# Pairing with a strand and covering a helix on Csx16

This site on Csx16, a CRISPR-associated protein from Betaproteobacteria, poses two chemical problems at once. An exposed strand offers backbone groups that need hydrogen-bond partners, while the helix beside it presents greasy side chains bordered by polar ones. An 81-residue minibinder has to fit both surfaces. All structures and binding outcomes here are computed, and none has been measured.

Target sequence: MTTYFVSRHTGAIEWIKQQPQWQIDEFTQHLDVTRIQAGDMVLGTLPLHLAAEVCSRGAKFYFGAVLD

Starting binder: SQEELEEFFEELMKNGAKEIDAYYVEKNGKNYSVTIYYIVFKNKELYFVVVTDLDDGGRITFIAMSSDKESVIEAAKKFLQ

Predicted starting complex, target first:
């Protein structure tokens, strides 16, 4: 399982790094969905078509107000 | 952002998402609505959960999406812990 954090906002990246409950394996501004494997987790922001692709590959997508 | 969350939700509804369950949760004196949706998007069956803060005008605070219904239910529980 790989946990990705996807955001174009540097403040969100710095904030999530200070949150011990989230163990983020990779931080990116642009997710390459071809890397997603079943059981992976994606946090942050994505357009709908990419979020749907992430989920169809067996991953979970989380989008929270604090993650922006 | 809050605006990005709302735009994402509106796009899901525009694409035919249907409510399949809803309930209320109180956490630390704050009231939330948890709504579970089902959507077929690009021939894929997907589930998502929307958590709203009822004490802040019903603003969306969290969305989780998965191909597995129980996964989005669990995500809402963990977010509200």
């Amino acid at each position: 399982m790989t946990t990705y954090f996807v955001s174009r906002h540097t403040g969100a990246i710095e904030w999530i790094k200070q949150q011990p409950q989230w163990q983020i394996d990779e931080f990116t501004q642009h997710l390459d969905v071809t890397r997603i494997q079943a059981g992976d987790m994606v946090l942050g922001t994505l357009p709908l078509h990419l979020a749907a692709e992430v989920c169809s590959r067996g991953a979970k997508f989380y989008f929270g107000a604090v993650l922006d | 952002s809050q605006e990005e969350l709302e735009e994402f939700f509106e796009e899901l509804m525009k694409n035919g998402a249907k409510e399949i369950d809803a309930y209320y949760v109180e956490k630390n004196g704050k009231n939330y609505s948890v709504t579970i949706y089902y959507i077929v998007f690009k021939n894929k069956e997907l589930y998502f959960v929307v958590v709203t803060d009822l004490d802040d005008g019903g603003r969306i605070t969290f969305i989780a999406m998965s191909s597995d219904k129980e996964s989005v239910i669990e995500a809402a529980k963990k977010f509200l812990q």

The binder's fourth strand pairs with the target, with T61, I63 and M65 making backbone hydrogen bonds to target A65, F63 and F61. Its first helix and neighboring strands cover the target helix around L48 and A52.

Because the numbering overlaps, target residues are always labeled as such, and all others belong to the binder. Each trial mutates the baseline, the best design so far.

## The first helix and the paired strand

Trial 1 is F8L+F62V. F8 nestles among target L48, A51, F61 and F63, while F62 rests against target Y62. In terms of predicted binding, the pair is a large step backward. L8 reaches only target L48 and F63, and V62 shifts to target A65. Leucine probably underfills the space the ring occupied, though the two mutations are not tested separately.

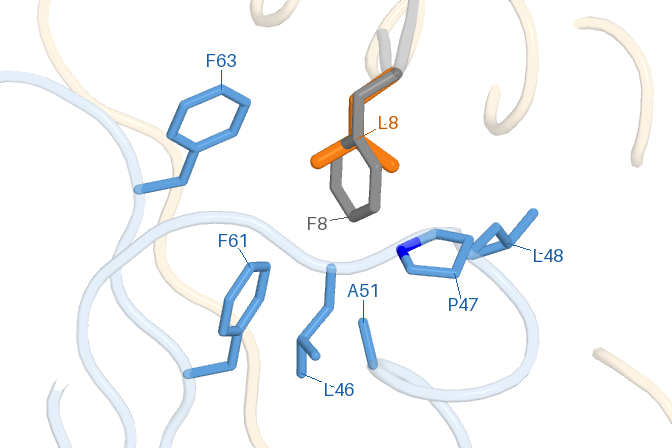
F8L beside target L48, A51, F61 and F63, with the old side chain gray, the new one orange and target residues blue. Here and below, any dashes link polar atoms that lie close in one sampled model; the text goes by what most predictions agree on, which may be fewer bonds.

Trial 2, E11M+A64R, changes residues lying against target L48 and Y62, respectively. All told, the variant is predicted to bind far more weakly. No reliable bound structure emerges, so there are no new contacts to inspect. Arginine may be awkward in alanine's place, close to the positive charge of target K60.

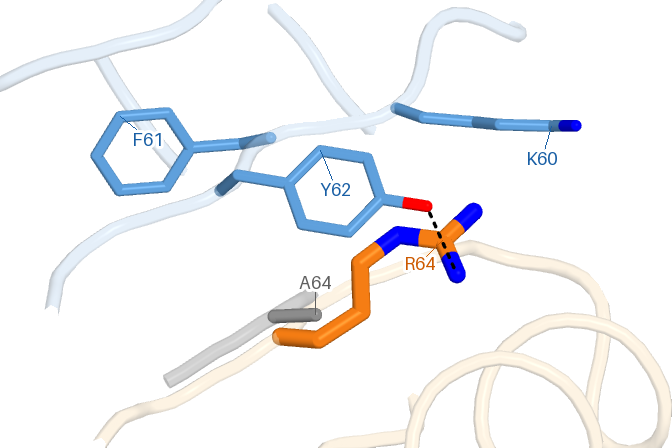
A64R near target K60, F61 and Y62.

Trial 3 is E4D+F41T+I60V+F62H. E4 sits near the similarly negative target D68, F41 covers target L48, H49 and A52, I60 grazes target A65, and F62 meets target Y62. The result is a large loss of predicted affinity. T41 only brushes target A52, H62 leaves target Y62, and the charge repulsion persists. Uncovering the target helix is a plausible cost.

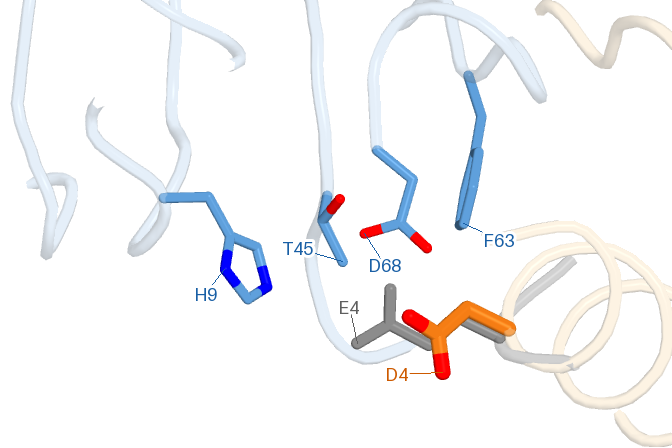
E4D near target F63 and D68.

Trial 4, E4A+F62A, removes the acid near target D68 and the ring on target Y62. For predicted binding, this is neither a gain nor a loss, and the baseline stays. Both alanines make only glancing contacts. Unless the effects cancel, the F62 ring is dispensable, which points toward other mutations as the trouble in trials 1 and 3.

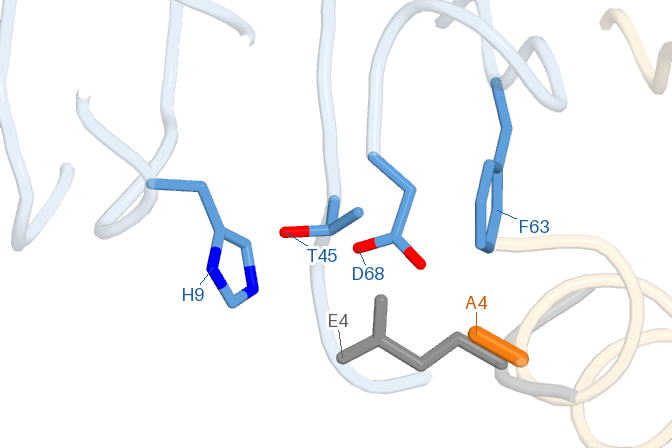
E4A near target F63 and D68.

Trial 5 is E4T+L12F+N15E+L46V. E4 neighbors target D68, L12 leans on target L48, N15 skims that same leucine, and L46 touches target A52 and C55. Overall, the variant is expected to bind much more weakly. Its placement on the target is uncertain, leaving no contacts to explain the loss.

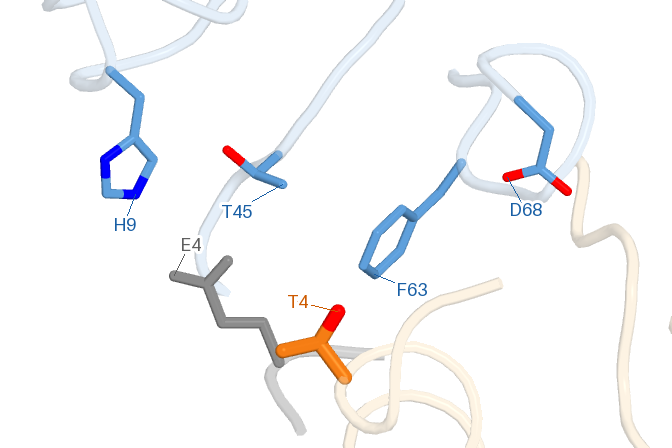
E4T with target H9, T45, F63 and D68.

## The second helix and the sheet

Trial 6 is S66A+K78R. S66 lightly touches target C55, A59 and K60, while K78, on the second helix, has no lasting partner. The variant brings a gain in predicted affinity and becomes the baseline. A66 keeps the same light contacts, and R78 now lies against target W22. Arginine's flat, charged tip suits an aromatic ring and may explain the gain, although S66A could contribute.

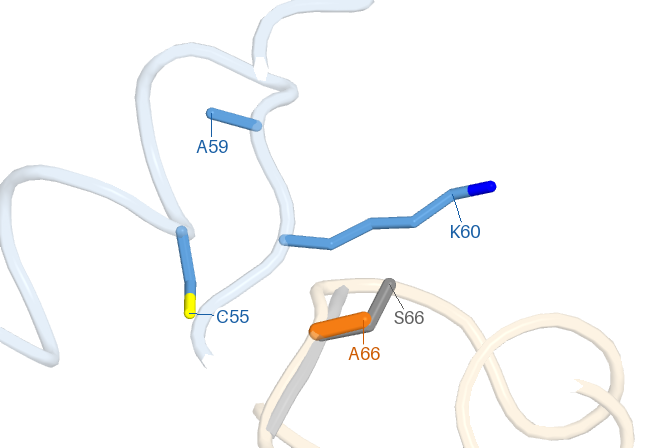
S66A beside target C55, A59 and K60.

Trial 7 is E4Y+L5F+L46K+I63R. E4 and L5 touch target F63, with L5 extending to target G64 and A65. L46 covers target A52 and C55, and I63 pairs with the target strand. In modelled binding, this is a major setback. No dependable complex is found. Placing lysine on a nonpolar patch is one possible cause among several.

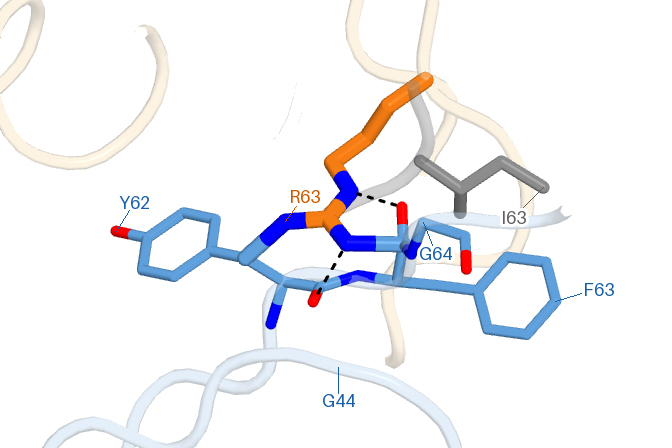
I63R near target Y62, F63 and G64.

Trial 8 is S1R+L46V+F62M+I63W. S1 hydrogen-bonds to target D68, L46 spans target A52 and C55, and F62 and I63 meet target Y62 and F63. Taken together, the mutations are predicted to weaken binding greatly. M62 keeps its partner and W63 adds packing against target F63, but R1 loses the hydrogen bonds and V46 misses target C55. L5, F8 and F41 also shed contacts, suggesting a poorer overall fit.

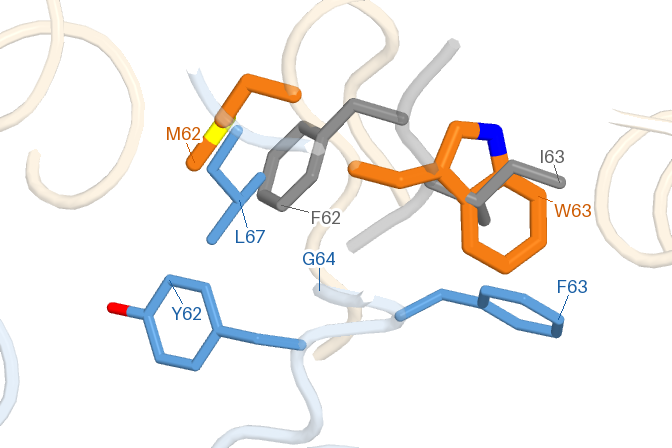
I63W and F62M beside target Y62, F63, G64 and L67.

Trial 9 is K44L+A64Q. In this baseline, K44 touches target S56 and forms a salt bridge with target E53, while A64 sits against target Y62. Predicted affinity falls. L44 contacts target A52 and S56 but cannot pair charges. Q64 still meets target Y62, yet R78 leaves target W22. Either lost interaction could matter.

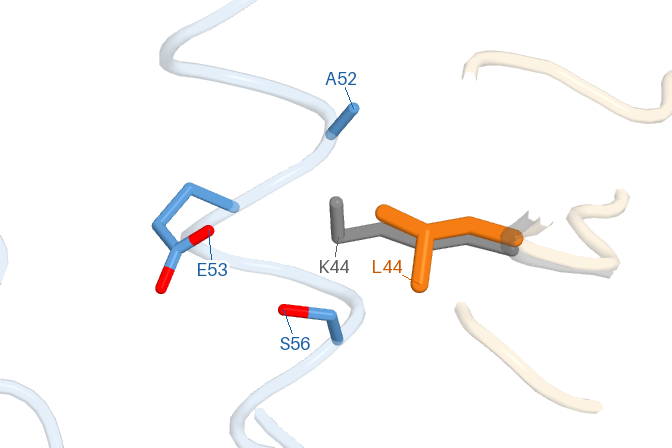
K44L beside target A52, E53 and S56.

## The nonpolar face of the target helix

Trial 10 is L12I+M65S. L12 touches target L48, and M65 reaches among target A51, C55 and F61. For computed binding, this is a long step backward. The variant has no convincing docked arrangement. Serine retains the backbone needed for pairing, but is probably too small and polar to replace methionine between the target's helix and strand.

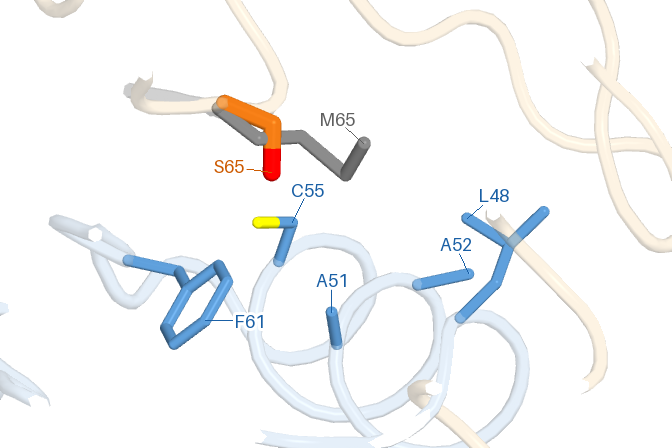
M65S, with the variant laid onto the earlier design's pose, near target A51, C55 and F61.

Trial 11, E11F+F41Q, alters two neighbors of target L48, with F41 also covering target H49 and A52. All told, the variant is expected to bind far less strongly. F11 still meets target L48, but Q41 loses target H49, and K44 no longer lies against target E53. As with threonine earlier, a polar residue seems a poor substitute for the ring at position 41.

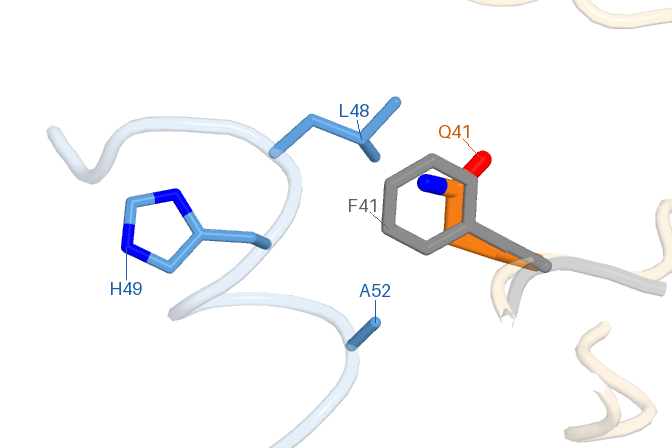
F41Q beside target L48, H49 and A52.

Trial 12 is E4K+F8N+A66V+A75K. E4 and F8 share target F63, A66 grazes target C55, A59 and K60, and A75 touches target Y62. Predicted affinity drops sharply. With no trustworthy complex, the cause stays open, but asparagine is an unlikely match for the greasy surroundings of F8.

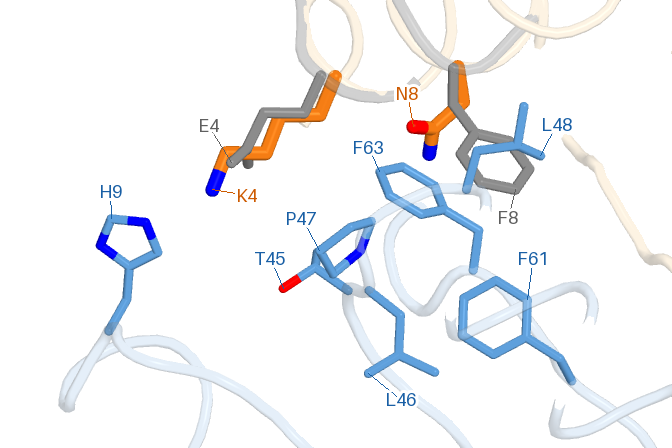
F8N and E4K near target T45, L48, F61 and F63.

## The rim of the site

Trial 13 is E4D+N28D+K42E+S71D. E4 touches target F63 near target D68, N28 has no regular partner, K42 brushes target H49, and S71 meets target K60. In terms of predicted binding, this is an improvement, and all four mutations enter the baseline. The contacts hardly explain why: D4 loses its packing against target F63, and the others keep their previous relationships. Attraction between D71 and target K60 is plausible, though no salt bridge appears.

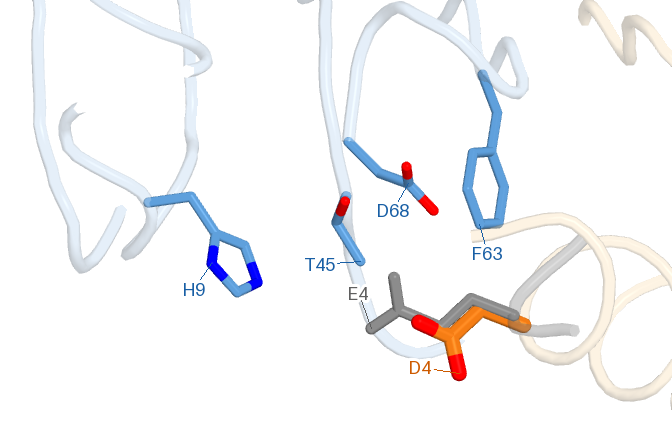
E4D with target H9, T45, F63 and D68.

Trial 14 is E11Y+A75P+R78L+Q81F. E11, A75 and R78 touch target L48, Y62 and W22, respectively, while Q81 has no consistent contact. On balance, the variant is predicted to bind more weakly. Y11 keeps its partner and F81 finds target W22, Y62 and L67, but P75 and L78 disengage. F8, F41 and L46 also lose contacts. Proline may distort the second helix enough to outweigh the new packing.

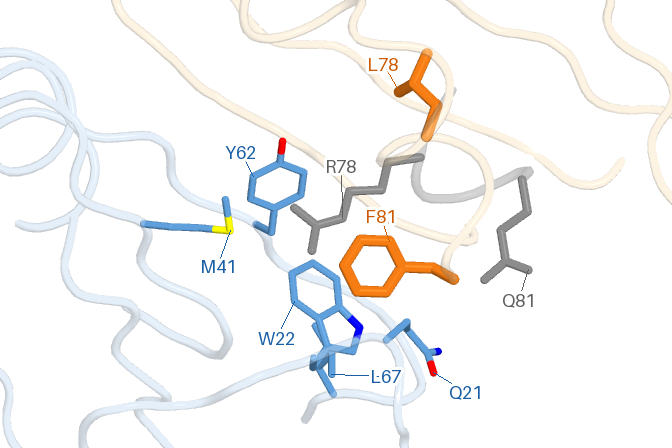
R78L and Q81F near target W22, Y62 and L67.

## Where the target's strand meets its helix

Trial 15 is M65L+A75G. The M65 side chain touches target A51 and C55, and A75 meets target Y62. Predicted affinity is about level, so the baseline stands. L65 keeps those contacts and its backbone bond while adding packing against target F61. G75 scarcely reaches target Y62, and L46 loses target C55. Leucine apparently supplies the nonpolar bulk that serine lacks.

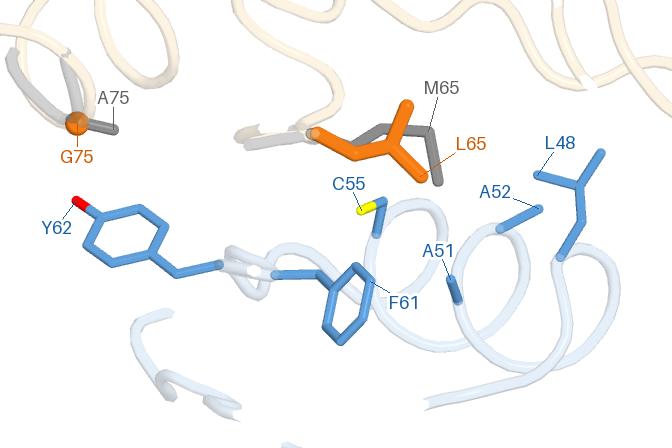
M65L and A75G with target A51, C55, F61 and Y62.

Trial 16 is F8Y+K44H+M65S+D71S. F8 and M65 share target A51, K44 pairs with target E53, and D71 touches target K60. For predicted binding, this is a large step down. Y8 and S71 preserve their contacts, but H44 loses the salt bridge, and S65 gives up target A51 and C55 despite keeping its backbone bond. F41 and L46 also leave target A52. Strand pairing seems unable to compensate for looser packing on the helix.

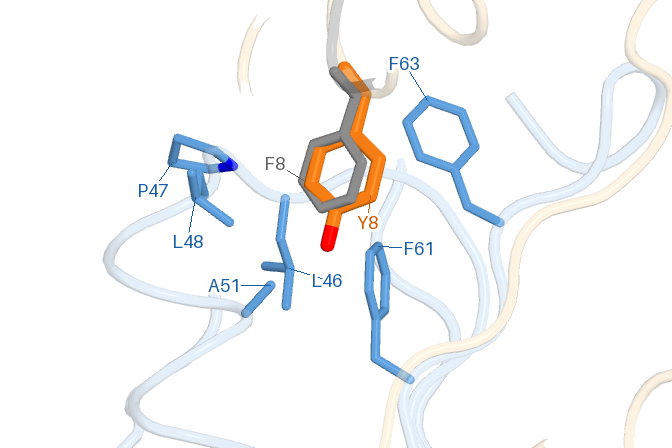
F8Y among target L48, A51, F61 and F63.

Trial 17 is L5M+I63R+A64R+S67A. L5 spans target F63 through A65, I63 pairs with target F63, A64 meets target Y62, and S67 skims target C55 and G58. Altogether, the variant is modelled to bind much more weakly. Both arginines add hydrogen bonds, but R64 approaches the like charge of target K60, and M5 retains only target F63. T61 loses its backbone bond, while A75 and R78 lose their partners. The long side chains may be prying the interface apart.

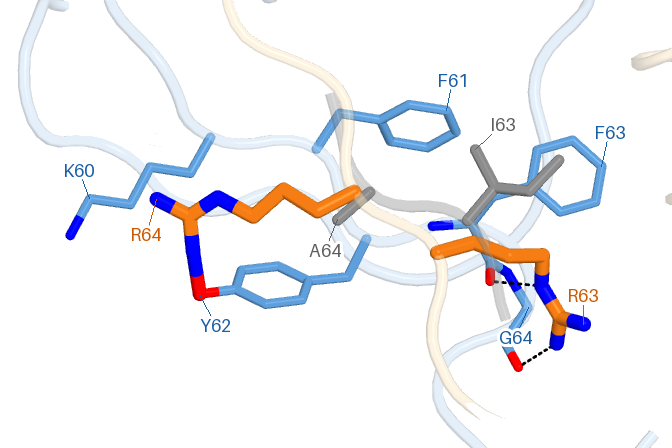
I63R and A64R along target K60 through G64.

Trial 18 is D4W+F8M. D4 lies near target D68, and F8 contacts target L48, A51, F61 and F63. The outcome is a loss of predicted affinity. W4 removes the repulsion and settles against target F63, but M8 holds only target L48. Like leucine, methionine seems unable to cover what the ring does.

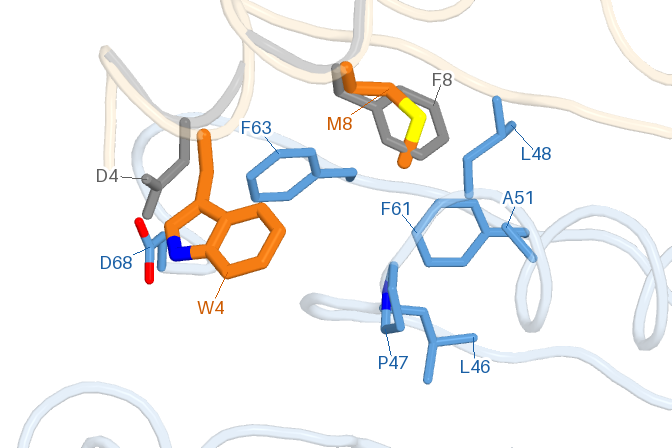
F8M and D4W near target L48, F61, F63 and D68.

## The interface as a whole

The best design by predicted binding comes from trial 13 and carries E4D+N28D+K42E+S66A+S71D+K78R.

Final sequence: SQEDLEEFFEELMKNGAKEIDAYYVEKDGKNYSVTIYYIVFENKELYFVVVTDLDDGGRITFIAMASDKEDVIEAAKRFLQ

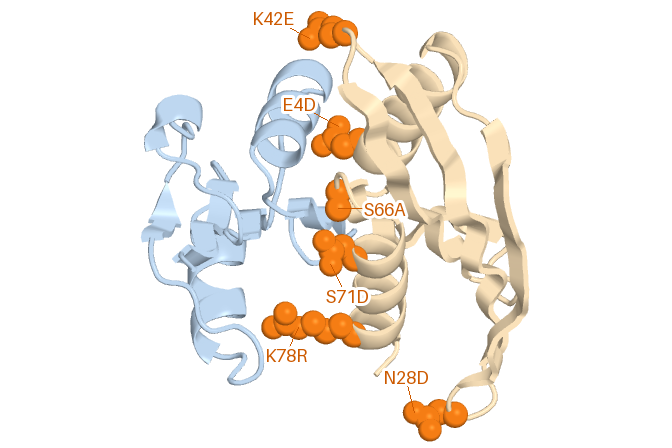
The final complex, with the target pale blue, the binder pale orange and side chains that differ from the start as orange spheres.

The predictions favor a binder that pairs with the target strand through positions 61, 63 and 65 while covering the adjacent helix with nonpolar side chains. That means aromatic rings at 8 and 41, methionine or leucine at 65, and probably the original leucines at 5, 12 and 46. Because mutations always come in groups here, each preference is an inference.

Around that core, the favored design has lysine at 44 for target E53, arginine at 78 for target W22, aspartate at 71 near target K60, and small residues at 64 and 75 against target Y62. Positions 4 and 62 look more forgiving, since they accept alanine together. The predictions argue against small or polar replacements in the core, arginines at 63 and 64, and proline in the second helix. They also discourage adding bulk at the rim when it costs packing on the target helix.